The surface this binder covers is mostly helical and has two characters. One part is acidic, lined with aspartate and glutamate, and beside it lies a largely uncharged patch of glutamine, tryptophan, serine and alanine. It belongs to our target, a Barstar family protein from Pelomicrobium.

Here is the target: MSPPDLTRAEASGVYRVADPEALSRLLAAARRRRHRVCVLDLSGVTTKEECLRRAAATFDFPSYFGGNWDAFDECVNDLGWLPARGYVIRVVEPSGFAQNAPQEFATLISILHDAAAQWKSAGIPFIVLVEDAGNSTFSPQISPI

And here is the starting design, an 86-residue minibinder: MELSPEQRRTLHDWMLILFRRRRELRRAAGDKDDDAVSERFRQRRPKVRAAVAEVIASGMHKRLDPRDPAVADFFLDLAFPEEAGQ

Folding the sequences together gives this model.
Amino acid sequence: MSPPDLTRAEASGVYRVADPEALSRLLAAARRRRHRVCVLDLSGVTTKEECLRRAAATFDFPSYFGGNWDAFDECVNDLGWLPARGYVIRVVEPSGFAQNAPQEFATLISILHDAAAQWKSAGIPFIVLVEDAGNSTFSPQISPI
Amino acid sequence: MELSPEQRRTLHDWMLILFRRRRELRRAAGDKDDDAVSERFRQRRPKVRAAVAEVIASGMHKRLDPRDPAVADFFLDLAFPEEAGQ
């Protein structure tokens, strides 16, 4: 029942989160370590364009951000304008986007998964938390995707 | 791979440069931004990363500039041998 230690670089990855208490403890631990917490709020988002606009605001993407998945991939692997000892990425209320644009949602998750792998190899924690409690079946409190 | 923290940061920076080069080559070839093209690179990125990591671990990266198209294309051709020499 205990969540994994998601403050280490080896834990970099994409996780589904169903338990608010486990999330709260993880966020507290991340903040104590001065990891940057970024919140990608997808409430009301149903299209790729809206998702990318929210991401640009969330990650403070540079003004030359082109608004496509290749540009998003490049930016989340750079983050030079948002230096941190580690990153926690909250993907909040994803269900509307996942239902209305499932291929685009899969692309978002795939890019974040690859970014986590690259940050892991750089020795920097990059933890993506997909808060999908309403659509979980028999998920653990926090589980890798 | 046992890279120092500095070497791991160098690896990350090289990968960013190579990704940008790959994107430029796609654009020059007239490729449109679509999920299948992006997914192919993402699937092959670990192979490129492993090759760059070996070069960094050996210290040979100090003699190379990843912004040099010849250097960048060497690594990208490992992942896209069907596109080599184009």

The binder faces the target with its first two helices and the loop between them. Each round changes the parent sequence, meaning the best design so far. The structures are modelled and every effect on binding is computed, so nothing here is measured.

Round one is Arg42Val, in the binder's second helix. The arginine rests against target Ile111 and forms a salt bridge with Asp114. The variant scores below the parent sequence and cannot be placed reliably on the target. Valine probably lacks the reach and charge to serve this acidic site.

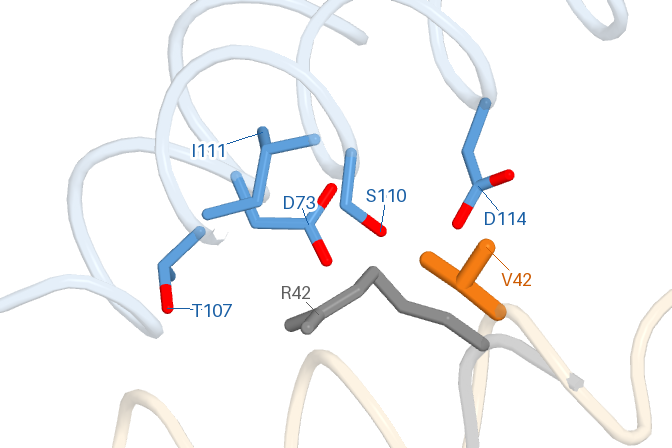
Arg42Val laid onto the parent's pose, with the old side chain gray, the new one orange, and target residues including Ile111 and Asp114 blue. Here and below, any dashes link polar atoms that lie close in one sampled model; the text goes by what most predictions agree on, which may be fewer bonds.

In round two we move to the first helix with Arg8Thr, where the arginine lies against target Ser121 and Ala122. Predicted affinity decreases, and the binding position becomes uncertain. In this parent, a short side chain may leave that edge of the interface poorly supported.

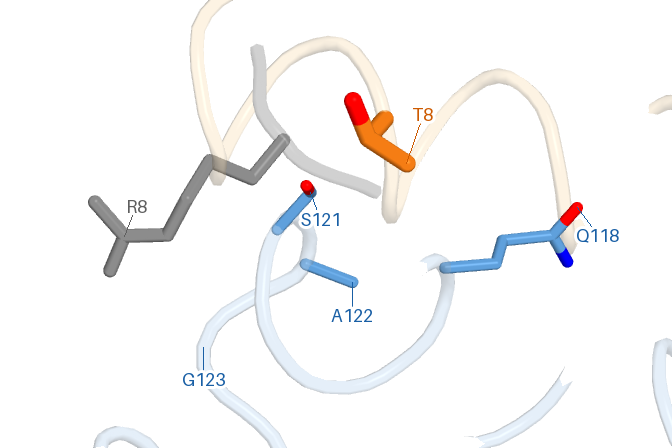
Arg8Thr beside target Ser121 and Ala122.

Round three, Arg42Tyr, again replaces the arginine that meets target Ile111 and Asp114. Computed binding goes down, with no dependable placement. Tyrosine is large but neutral, which suggests that bulk cannot substitute for a flexible, charged side chain.

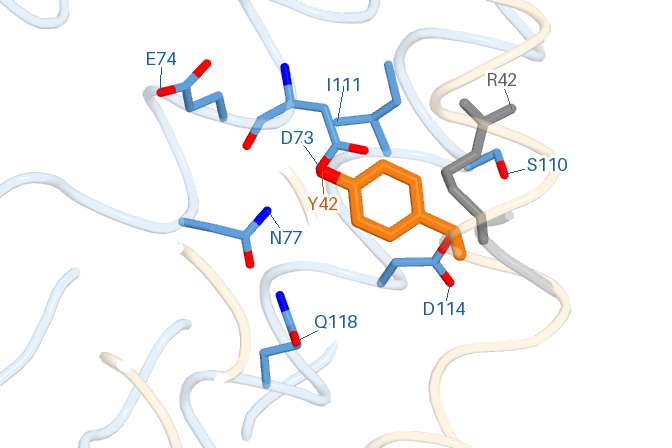
Arg42Tyr laid onto the parent's pose, near target Asp73, Ile111 and Asp114.

Arg8Ser, in round four, revisits the contact with target Ser121 and Ala122. This design is expected to be a weaker binder. Its orientation is unresolved, and as with threonine, lost reach is a plausible cause in this setting.

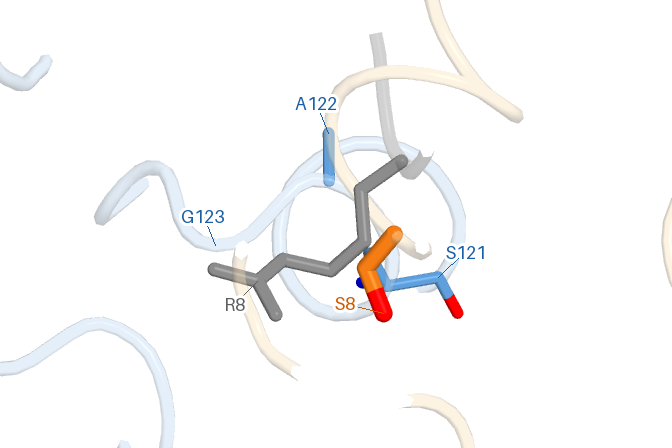
Arg8Ser with target Ser121, Ala122 and Gly123.

Round five combines Arg8Met+Arg49Val. Binder Arg8 leans on target Ser121 and Ala122, while Arg49, in the second helix, only grazes target Ala117, Gln118 and Ser121. The pair scores below the parent sequence and yields no trustworthy complex. Two positive charges leave together, so we cannot blame either change alone.

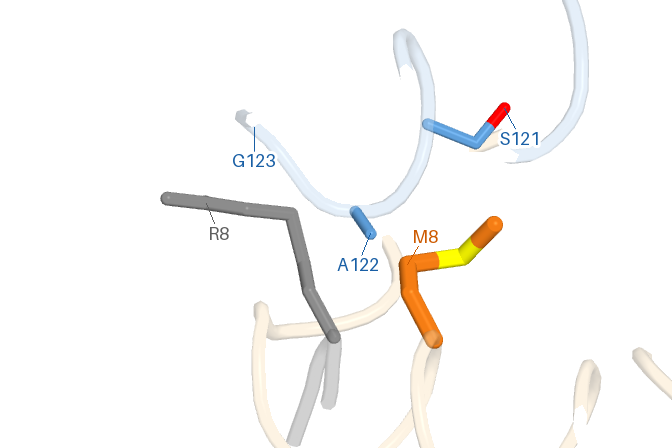
Arg8Met next to target Ser121 and Ala122.

Round six is Ser38Tyr, early in the second helix, where the serine hydrogen-bonds to target Asp70. Predicted affinity decreases. The new contacts cannot be read with confidence, but a ring may be too bulky where a small hydroxyl sits close to the target.

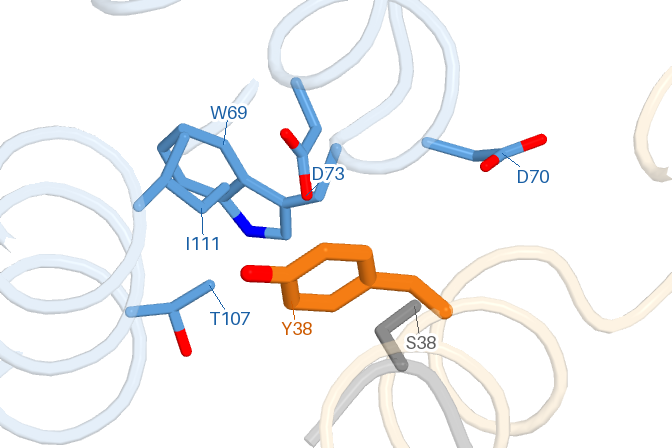
Ser38Tyr among target Trp69, Asp70 and Asp73.

Round seven brings Phe19Arg to the first helix, where the ring lies across target Asp70, Asp73 and Glu74. Computed binding goes up, and this becomes the parent sequence. Arg19 forms salt bridges with target Asp73 and Asp114 and touches Asn77. Elsewhere, binder Arg42 gains a bridge to target Asp70, and binder Arg49 a hydrogen bond to target Ser121. A positive charge likely suits these carboxylates better than a nonpolar ring does.

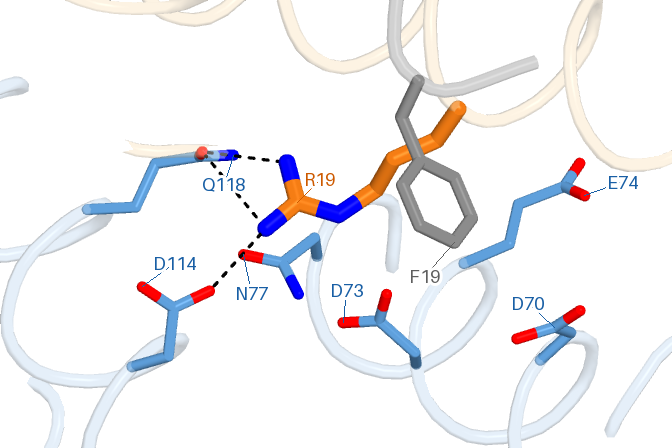
Phe19Arg with target Asp73, Asn77 and Asp114.

Round eight tries Arg42Thr, with the arginine now bridging to target Asp70 and still touching Ile111. The variant scores far below the parent sequence and has no well-defined placement. Three different neutral replacements have now cost predicted binding, pointing to a need for arginine's charge and reach.

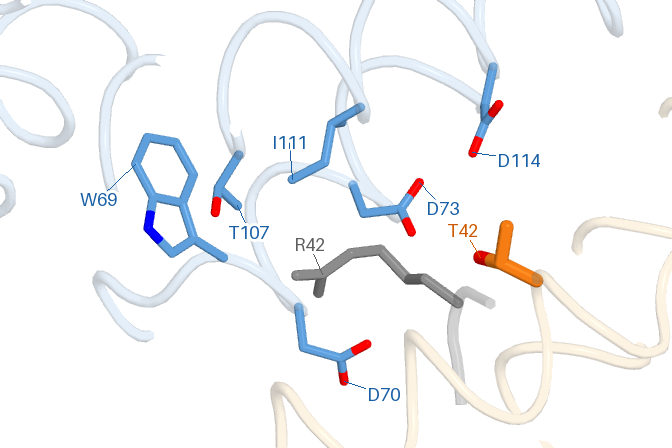
Arg42Thr near target Asp70, Ile111 and Asp114.

Round nine is His12Phe+Leu16Tyr, both in the first helix. The histidine hydrogen-bonds to the target's Asn77 backbone and to Gln118, nestling against Trp119 and Ala122, while the leucine touches target Asp78. Predicted affinity decreases sharply, leaving the complex uncertain. Lost hydrogen bonds, added bulk, or both could be responsible.

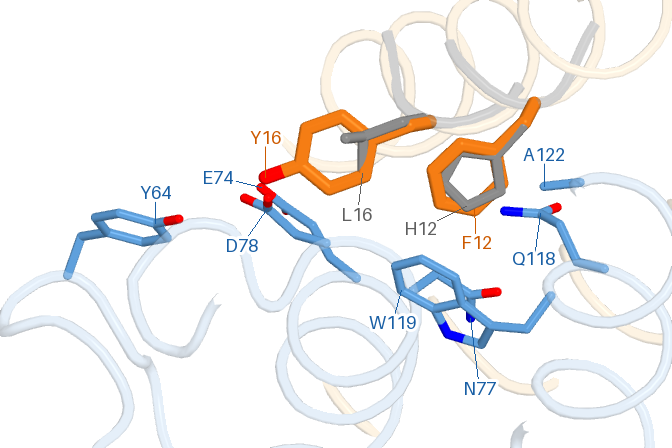
His12Phe+Leu16Tyr laid onto the parent's pose, by target Asn77, Asp78 and Trp119.

Round ten repeats Arg8Ser in the current parent, where the arginine touches target Ser121 and hydrogen-bonds to its backbone. Computed binding is essentially unchanged, and the parent sequence stays. Serine makes that backbone bond too, which may be enough now that Arg19 is present. The cost of a change can depend on the rest of the interface.

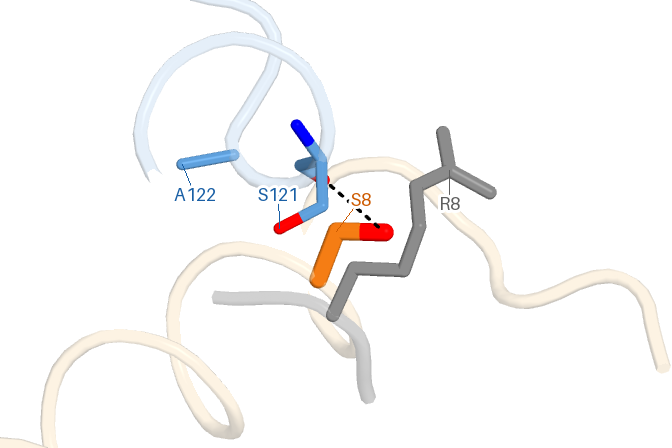
Arg8Ser alongside target Ser121 and Ala122.

In round eleven, Arg49Gln replaces a side chain that hydrogen-bonds to target Gln118 and Ser121. The design is expected to be a much stronger binder, and we carry it forward. Gln49 keeps the bond to Ser121, while binder Arg23 gains a salt bridge with target Asp70 and binder Leu16 regains contact with target Asn77. A shorter, neutral amide may fit this uncharged patch better and let the helices settle.

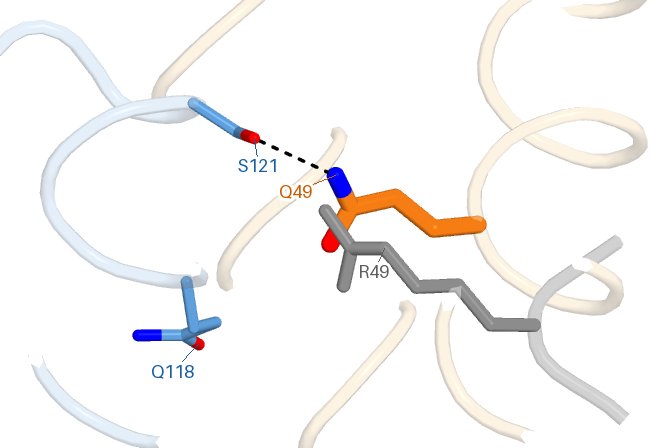
Arg49Gln facing target Gln118 and Ser121.

Round twelve pairs Leu25Arg+Asp34Pro. The first-helix leucine has no lasting contact with the target, and the loop aspartate sits against the similarly charged target Asp70. Computed binding goes down. Arg25 finds no steady partner, Pro34 touches target Asn68 and Asp70, and binder His12 loses its hydrogen bond to target Gln118. Proline might constrain the loop unfavorably, though the two changes are not separated.

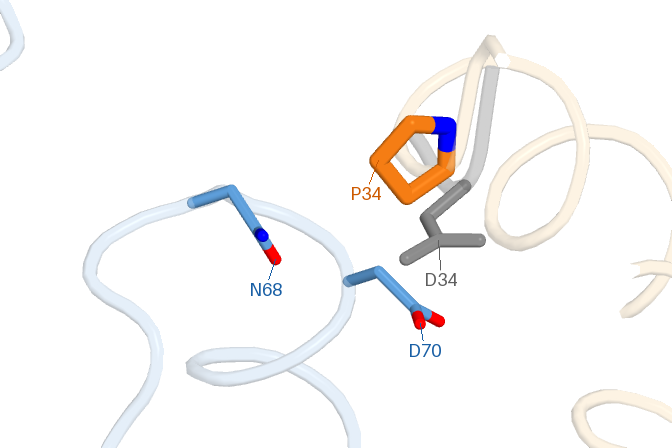
Asp34Pro beside target Asn68 and Asp70.

Round thirteen is His12Trp, at the histidine that bonds to the target's Asn77 backbone and Gln118 and lies against Trp119 and Ala122. The variant scores far below the parent sequence, and no reliable arrangement emerges. Tryptophan can also donate a hydrogen bond, so size and geometry probably matter here.

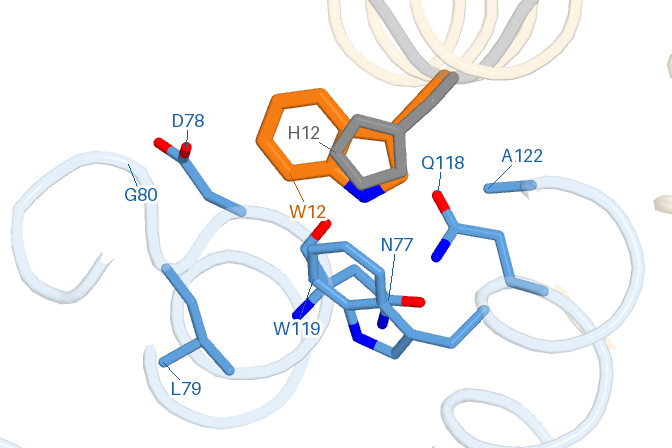
His12Trp laid onto the parent's pose, among target Asn77, Gln118 and Trp119.

With Arg19Ala, round fourteen replaces a side chain that lies along target Asp73 and Glu74 and pairs with the charge of Asp73. Predicted affinity decreases steeply. Alanine makes no persistent contact, supporting the idea that this position needs to reach the acidic cluster.

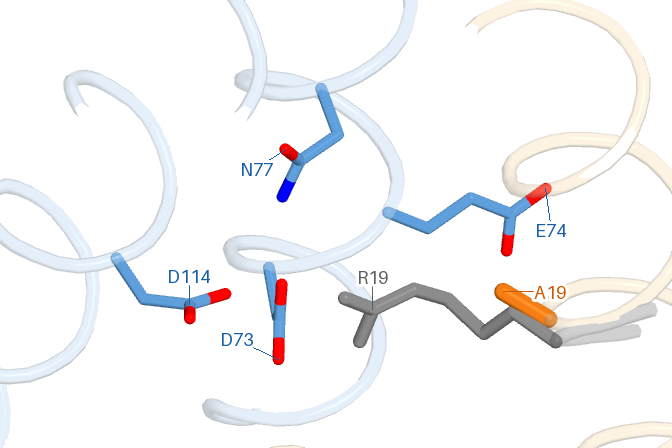
Arg19Ala opposite target Asp73, Glu74 and Asp114.

Round fifteen, Ala50Glu, concerns a second-helix residue with no regular target contact. It scores about level with the parent sequence and is not kept. The glutamate also stays unengaged, which likely explains why its charge is tolerated.

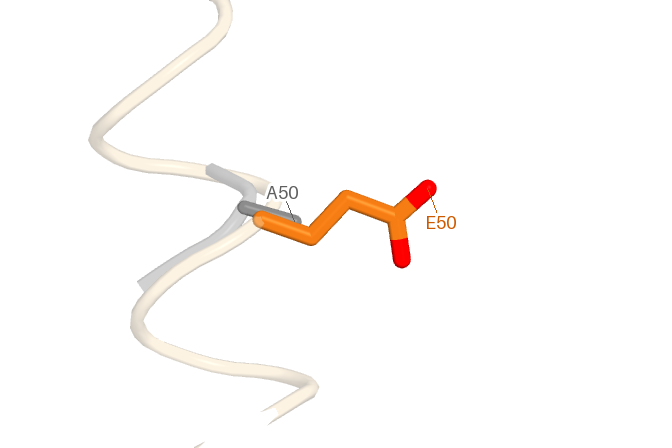
Ala50Glu, with no target residue near enough to draw.

Round sixteen is Arg45Glu+Gln49Leu, in the second helix. The arginine forms a salt bridge with target Asp114 and touches Gln118, and the binder's glutamine hydrogen-bonds to target Ser121. We get a design expected to be a much weaker binder, without a credible placement. Glutamate could repel Asp114, and leucine's side chain cannot hydrogen-bond, so either may contribute.

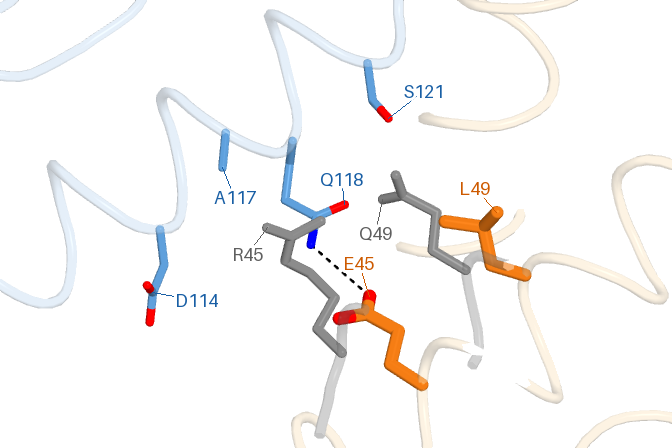
Arg45Glu+Gln49Leu with target Asp114, Gln118 and Ser121.

Round seventeen combines Ala36Asp+Leu78Gly, in the binder's loop and third helix, where neither old residue holds a steady target contact. Predicted affinity increases, and both changes enter the parent sequence. Asp36 hydrogen-bonds through its backbone to target Asp70, despite their like charges, while Gly78 remains out of contact. Binder Arg19, Arg20 and Arg23 gain contacts with target Asn77, Glu74 and Asp70 respectively, though binder His12 lets go of target Gln118. The loop may sit better, but the contacts do not clearly explain the gain or assign it to one change.

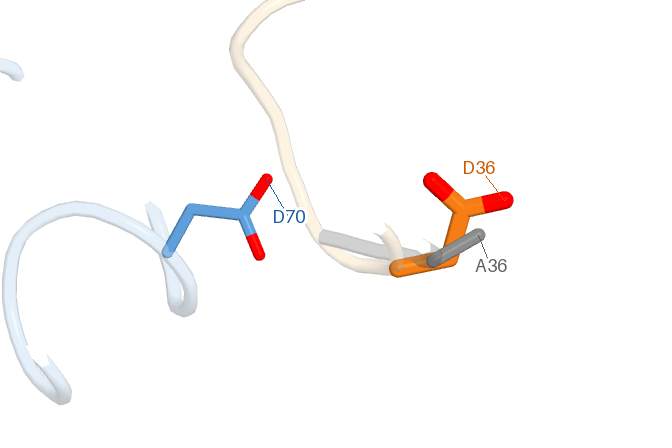
Ala36Asp next to target Asp70.

Round eighteen is Arg19Tyr+Asp35His. The arginine bridges to target Asp73 and Asp114 and hydrogen-bonds to Gln118; the loop aspartate bridges to target Lys48 and bonds to the Trp69 backbone. Computed binding goes down a long way. Tyr19 bonds to the target's Asp70 backbone and touches Glu74, while His35 rests on target Trp69 and Thr107. These contacts apparently cannot replace the salt bridges lost at the two positions.

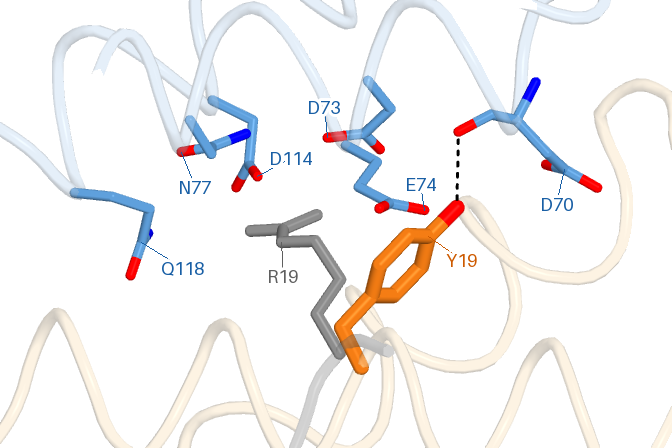
Arg19Tyr among target Asp70, Asp73, Glu74 and Asp114.

In round nineteen, Leu16Phe changes the leucine lying against target Asp78. The variant scores far below the parent sequence. The ring touches target Glu74 as well as Asp78, and the loop's contacts shift, bringing binder Asp35 near target Asp70. A larger nonpolar group may sit poorly between carboxylates, although the contacts hardly explain so large a loss.

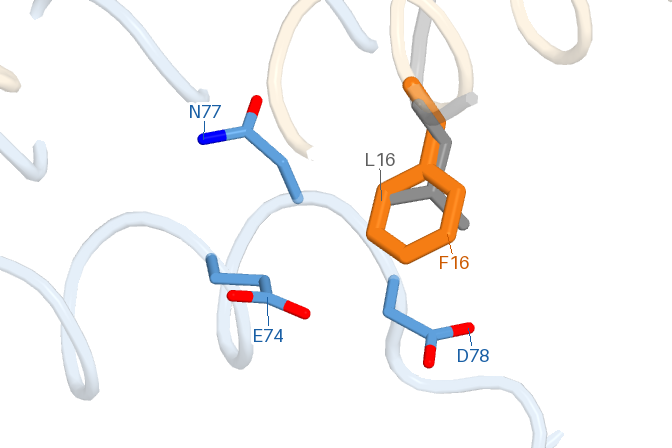
Leu16Phe with target Glu74, Asn77 and Asp78.

The best design overall is therefore the one from round seventeen, carrying Phe19Arg+Ala36Asp+Arg49Gln+Leu78Gly. It is expected to be a much stronger binder than the start, and its interface is predicted with confidence.

Its sequence is: MELSPEQRRTLHDWMLILRRRRRELRRAAGDKDDDDVSERFRQRRPKVQAAVAEVIASGMHKRLDPRDPAVADFFLDGAFPEEAGQ

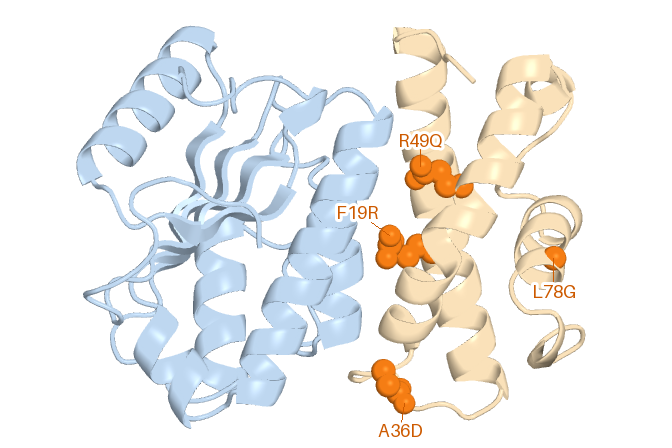
The final complex, with the target pale blue, the binder pale orange, and side chains that differ from the start as orange spheres.

So what does this target want? The predictions favor long, positive side chains over its acidic surface. Binder Arg19 reaches target Asp73 and Asp114, and binder Arg42 pairs with Asp73 while resting on target Ile111; single changes support both. Binder Arg20, Arg23 and Arg45 add further modelled salt bridges, though none is tested alone.

Elsewhere, the predictions favor more compact hydrogen-bonding residues on the binder: histidine at 12 for the target's Asn77 backbone, serine at 38 for target Asp70, and glutamine over arginine at 49 for target Ser121. The binder's loop can stay acidic, holding target Asp70 with its backbone and target Lys48 with its own Asp35, while the need for arginine at position 8 depends on context. What the predictions advise against is putting larger aromatic side chains at binder positions 12, 16 or 38, or giving up the positive charge at 19 or 42.